# Shaping a minibinder for a Turicibacter DUF739 protein

We began with a 91-residue minibinder, modelled against a DUF739 family protein from an unclassified Turicibacter, possibly just one domain of it.

Target sequence: MNKNKLKGKIVECGFTYKKMANFLGVSETTFTAKINGKTKFSIDEAKELSSRLCLNEDEILKIFFDKKLAKTQ

Starting design: SPEAKKAVEEIEKAVDAGDFDEAYRLITRAFEAGLLQDELPEFVEVTERLAENMAKAGLITEEEIEKAKAKGANRAMRMFELASLVDKKLQ

The binder rested on the target through helices 2, 3 and 5 and nearby loops. Its Phe31 and Phe80 lay against a hydrophobic patch that included the target's Ile43, Ala46 and Phe65. Around that patch, binder Asp38, Arg75 and Glu81 formed salt bridges with target Lys67, Glu57 and Lys47, respectively.

All structures and effects here came from computation, and none from experiment. A script chose the substitutions, always in the binder, and each candidate was compared with the working design, the best one up to that point.

## 1. Q37K, F80D and S84W

The binder's Gln37 touched target Leu61 and Phe65, its Phe80 covered the hydrophobic patch, and its Ser84 hydrogen-bonded to target Asp44 and Lys47. The predicted effect on binding was strongly unfavorable. The model could not place this candidate reliably. Burying a carboxylate in an oily patch was a plausible cause, although all three substitutions remained suspects.

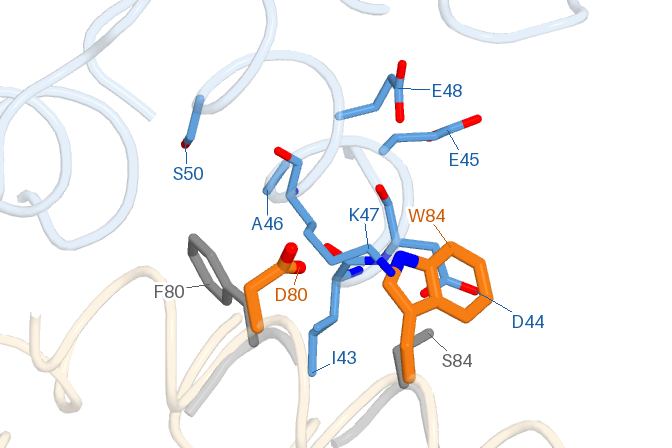
F80D and S84W laid onto the earlier pose near target Ile43, Asp44 and Lys47, with old side chains gray, new ones orange and target residues blue. Only one of the repeated predictions is pictured each time, with dashes for its possible hydrogen bonds; the discussion ignores those that don't recur across predictions.

## 2. Q37T

Let's talk about Q37T, which shortened the glutamine lying against target Leu61 and Phe65. It left predicted binding about the same and was not kept. Threonine still reached Phe65 and hydrogen-bonded to its backbone, perhaps making up for the lost Leu61 contact.

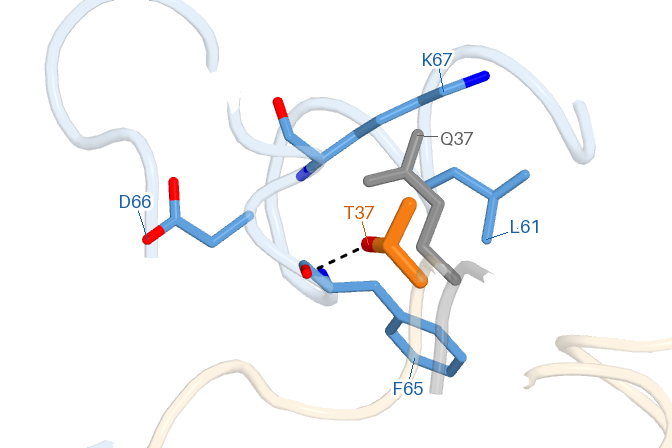
Q37T beside target Leu61, Phe65, Asp66 and Lys67.

## 3. L35I, Q37T and A76P

Here Q37T came with substitutions at binder Leu35, which grazed target Lys67, and binder Ala76, which touched target Ile60 and made a backbone hydrogen bond to Glu57. Compared with the working design, this candidate showed a gain in predicted affinity, and all three were carried forward.

Ile35 now reached target Phe65, as did binder Leu40, while Pro76 nestled against target Glu57, Ile60, Leu61 and Phe65. Better hydrophobic coverage apparently outweighed losing the salt bridges from binder Asp38 and Arg75. Since Q37T alone had been neutral, the gain probably needed at least one of its companions.

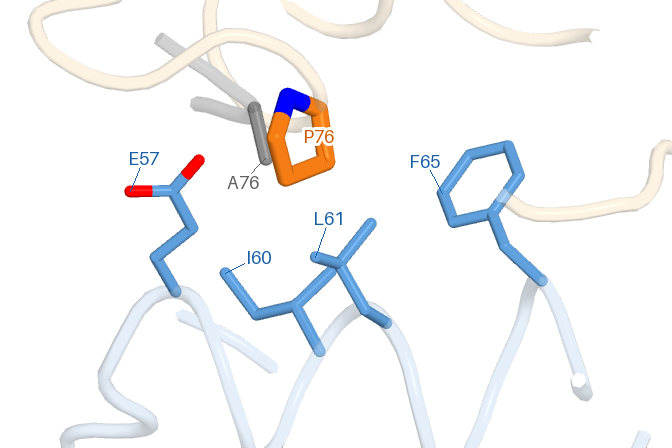
A76P among target Glu57, Ile60, Leu61 and Phe65.

## 4. F80K

The binder's Phe80 now touched target Ile43, Ala46, Lys47, Ile60, Phe64 and Phe65. Taken alone, F80K was predicted to bind far less tightly than the working design, and no dependable complex emerged. Lysine presumably could not replace the ring's broad nonpolar surface, and it brought a positive charge toward target Lys47.

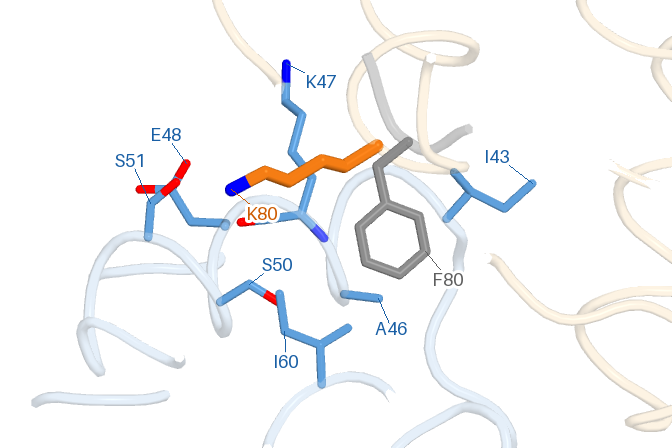
F80K laid onto the earlier pose near target Ile43, Ala46, Lys47 and Ile60.

## 5. T28Y, P76W and M79L

Binder Thr28 brushed target Ile43, Pro76 sat by target Ile60 and Leu61, and Met79 touched target Phe65. What these substitutions did to predicted binding was leave it essentially as it was, so none was kept. Tyr28 leaned on Ile43, but Trp76 missed Leu61 and Leu79 made no lasting contact. Gains and losses may have cancelled.

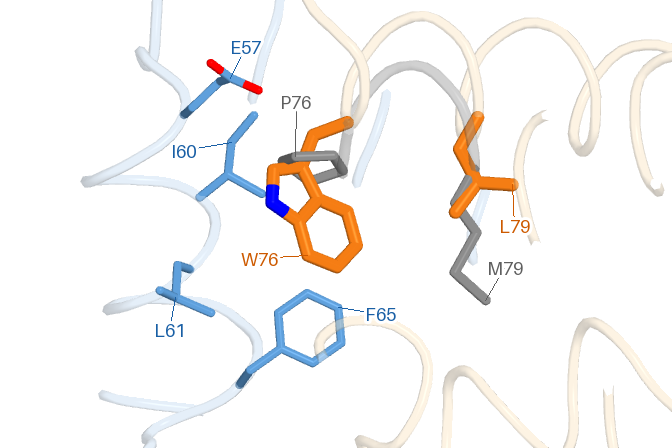
P76W and M79L near target Glu57, Ile60, Leu61 and Phe65.

## 6. L36F, F43L and S84D

Binder Leu36 rested against target Lys68, binder Phe43 had no consistent partner, and binder Ser84 bridged target Asp44 and Lys47. Following these substitutions, the complex showed impaired binding in the model. Leu43 reached target Phe65, which Phe36 only skimmed. Asp84 formed a salt bridge with Lys47 but also approached the negative Asp44, and that repulsion may have contributed.

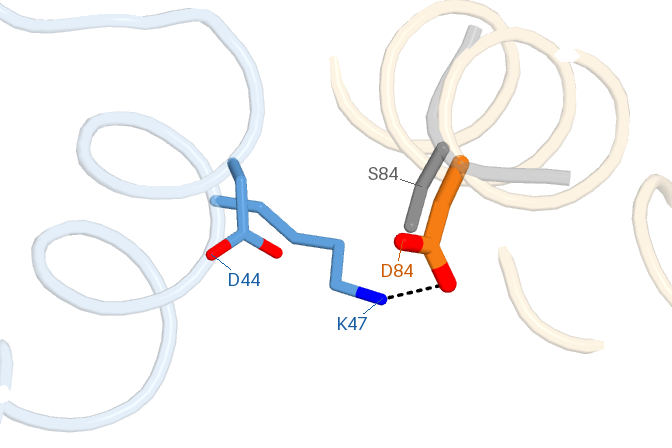
S84D beside target Asp44 and Lys47.

## 7. T28S, E32D and D38E

In the binder, Thr28 grazed target Ile43, Glu32 lay against target Lys40, and Asp38 no longer had a regular partner. The predicted effect was favorable for binding, and this candidate became the working design.

Asp32 stayed against Lys40 and added a backbone-mediated hydrogen bond to it, while Ser28 and Glu38 behaved much like their predecessors. The shorter acid may have fitted this target loop better, though it was not tested alone.

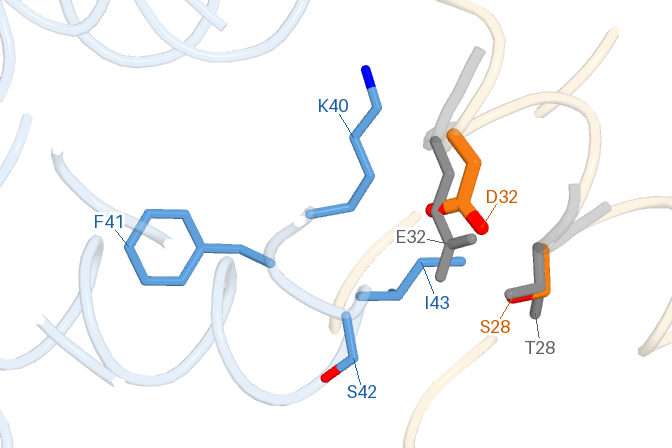
E32D and T28S near target Lys40, Phe41, Ser42 and Ile43.

## 8. D32E, E38D and E81Y

Let's turn to D32E and E38D, both reversals, together with E81Y. Binder Asp32 hydrogen-bonded to target Lys40, Glu38 was free, and Glu81 paired with target Lys47. The combination badly hurt predicted binding.

The hydrogen bond disappeared, Tyr81 touched Lys47 without a salt bridge, and binder Ile35 slipped off target Phe65. The reversals merely restored earlier residues, so the size of the drop pointed toward the lost charge pair, without proving it.

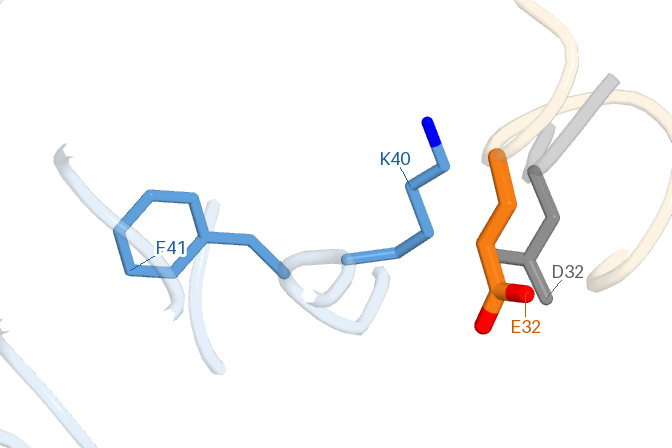
D32E beside target Lys40 and Phe41.

## 9. L36P

The binder's loop residue Leu36 lay against target Asp66 and Lys68. In comparison to the working design, the binder carrying L36P showed higher predicted affinity, and proline was adopted.

Pro36 scarcely reached Asp66, so its own contacts did not explain the gain. Proline restricts the backbone, and it may have steadied its neighbors Ile35 and Thr37, which in this design both made backbone-to-backbone hydrogen bonds with target Asp66.

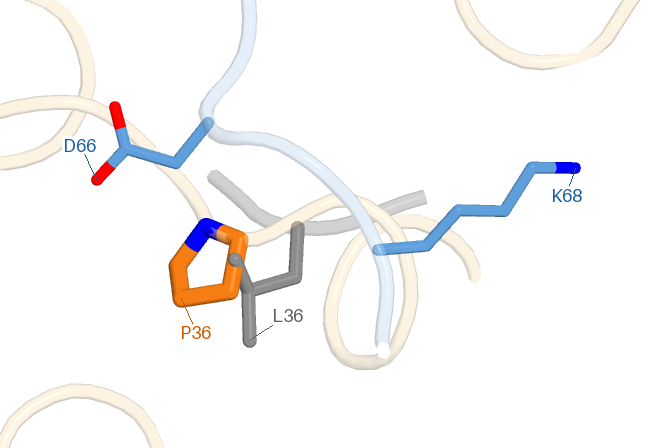
L36P near target Asp66 and Lys68.

## 10. G34L

Binder Gly34, in the same loop, made only glancing contact with target Asp66. On its own, the G34L variant was expected to bind about as tightly as the working design, and glycine stayed. Leucine did settle against Asp66, but a nonpolar side chain probably gained little from a charged partner.

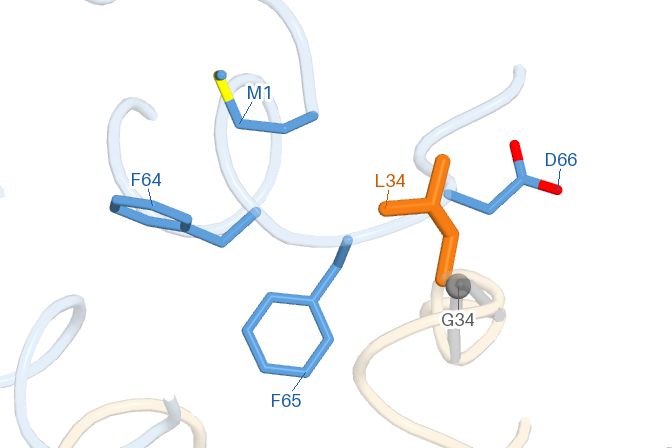
G34L near target Phe64, Phe65 and Asp66.

## 11. P76Q, F80I and S84W

Binder Pro76 and Phe80 covered the hydrophobic patch, with Ser84 bonded to target Asp44 and Lys47 at its edge. What these substitutions did was weaken predicted binding sharply, leaving no trustworthy pose. Isoleucine may have been too small to replace the ring, or tryptophan too bulky for the serine's place; the effects could not be separated.

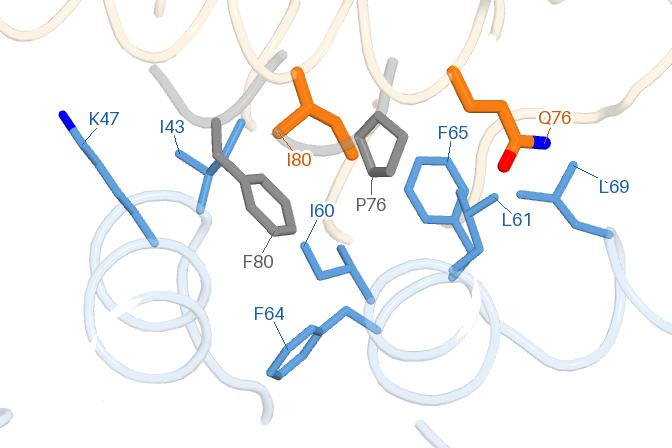
F80I and P76Q laid onto the earlier pose near target Ile43, Ile60, Leu61 and Phe65.

## 12. L40S

The binder's Leu40, in helix 3, leaned on target Phe65. Following L40S, the complex showed severely impaired binding in the prediction. Serine lost that contact, and the backbone hydrogen bonds from binder Ile35 and Thr37 to target Asp66 vanished too. The leucine therefore seemed both to cover Phe65 and to support the neighboring loop.

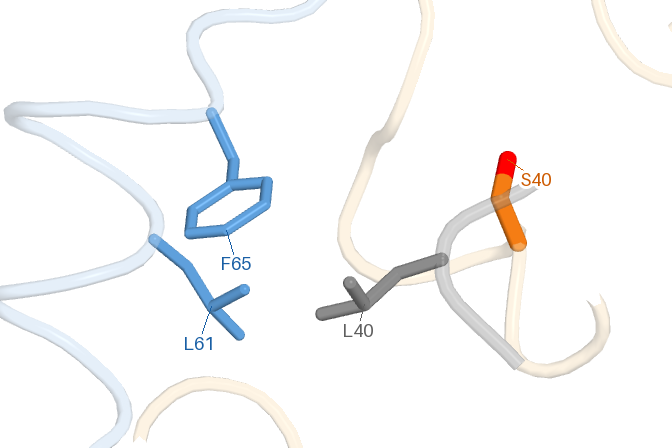
L40S near target Leu61 and Phe65.

## 13. D32S, I35V and P76E

Binder Asp32 hydrogen-bonded to target Lys40, Ile35 engaged target Phe65 and Asp66, and Pro76 sat beside target Glu57. The computed effect on binding was highly unfavorable. Ser32 and Val35 kept their nonbonded contacts with Lys40 and Phe65 but lost their hydrogen bonds. Glu76 put a negative charge next to Glu57 and against hydrophobic residues, which likely added to the cost.

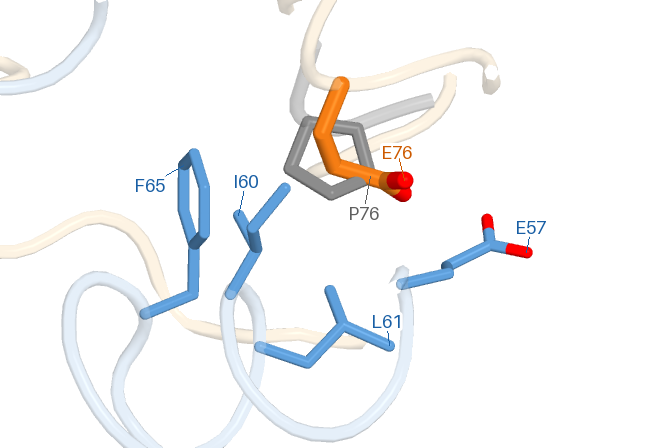
P76E among target Glu57, Ile60, Leu61 and Phe65.

## 14. D32E, A33V and A83S

Let's consider D32E again, at the contact with target Lys40, now with substitutions at binder Ala33, which skimmed target Asp66, and Ala83, which touched target Ile43. Together they hurt predicted binding.

Glu32 again lacked the hydrogen bond, Val33 found no stable partner, and Ser83 set a polar group against Ile43. Binder Asp87 also drew near the like-charged target Asp44. Any of these could have mattered.

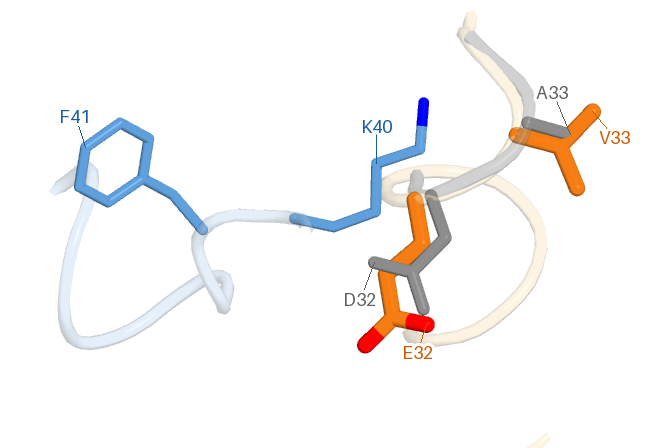
D32E and A33V near target Lys40 and Phe41.

## 15. Y24I, P36Y and F80Q

Binder Tyr24 and Pro36 lightly brushed target Ile43 and Asp66, respectively, while Phe80 filled the central patch. Relative to the working design, this candidate showed a large loss of predicted affinity and could not be positioned with confidence. A polar amide replacing the ring was the likeliest cause, though losing the loop's proline may also have counted.

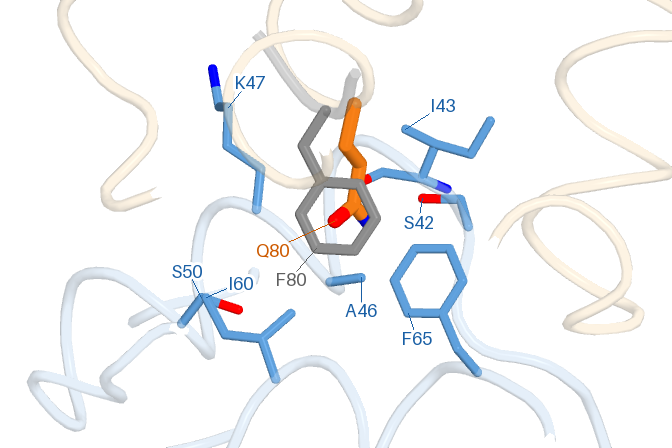
F80Q laid onto the earlier pose near target Ile43, Ala46, Lys47 and Phe65.

## 16. S84Q

Binder Ser84 hydrogen-bonded to both Asp44 and Lys47 of the target. Taken alone, S84Q was predicted to bind less tightly than the working design. Glutamine kept both bonds and pressed against Asp44, but binder Phe80 lost touch with target Phe64. The longer side chain may have nudged helix 5 out of its best fit.

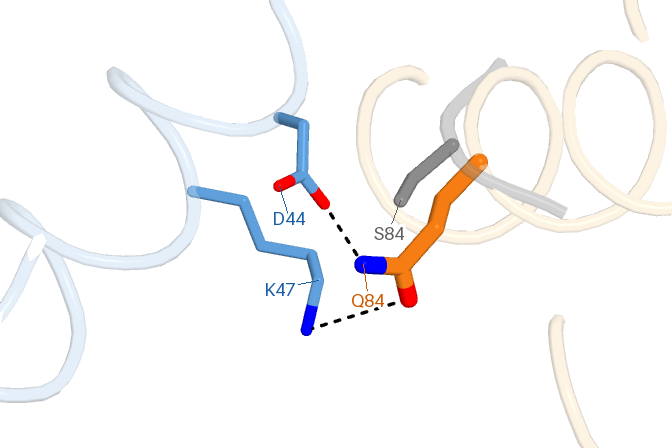
S84Q beside target Asp44 and Lys47.

## 17. R75K, P76S and F80L

Binder Arg75 only grazed target Glu57, while Pro76 and Phe80 spanned the hydrophobic patch. What this set did to modelled binding was weaken it greatly.

Lys75 changed little, Ser76 lost target Glu57, and Leu80 no longer reached target Ile43, Ile60 or Phe64. The backbone bonds to target Asp66 and the salt bridge to target Lys47 also broke. Smaller side chains probably left the patch underfilled and loosened its surroundings.

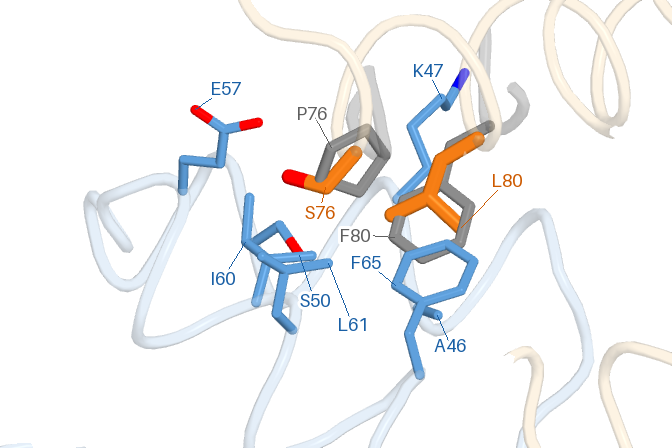
F80L and P76S near target Ala46, Lys47, Ile60 and Phe65.

## The resulting design and what the predictions favor

The best design overall was candidate 9, carrying T28S, E32D, L35I, L36P, Q37T, D38E and A76P. It was predicted to bind far better than the start, with a confidently modelled interface.

Final design: SPEAKKAVEEIEKAVDAGDFDEAYRLISRAFDAGIPTEELPEFVEVTERLAENMAKAGLITEEEIEKAKAKGANRPMRMFELASLVDKKLQ

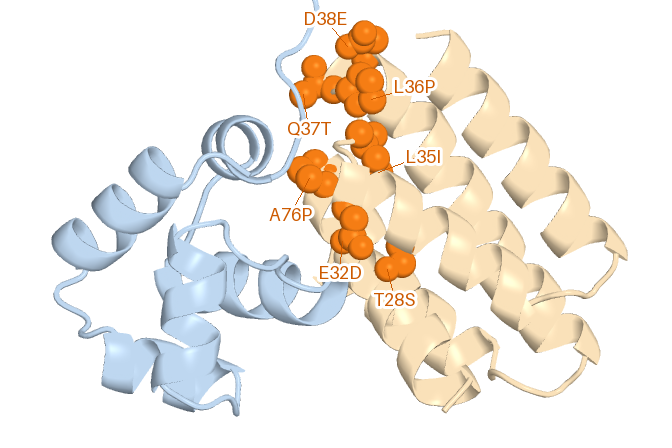
The whole final complex, with the target pale blue, the binder pale orange and side chains that differ from the start as orange spheres.

Above all, the predictions favored covering the target's Ile43, Ala46, Ile60, Leu61, Phe64 and Phe65 with nonpolar side chains. Binder Phe80 was central: every candidate replacing it fared far worse, though only lysine was tested alone. Binder Phe31, Ile35, Leu40 and Pro76 completed the cover.

At the rim, they favored a proline at binder position 36, between backbone bonds to target Asp66, and a small hydrogen-bonding serine at 84. More tentatively, they favored binder Asp32 against target Lys40 and binder Glu81 paired with target Lys47.

They argued against charged or smaller side chains at binder position 80, a small polar one at 40, and extra length at 84. Acids facing the target's Asp44 or Glu57 also appeared only in poorer candidates and looked best avoided.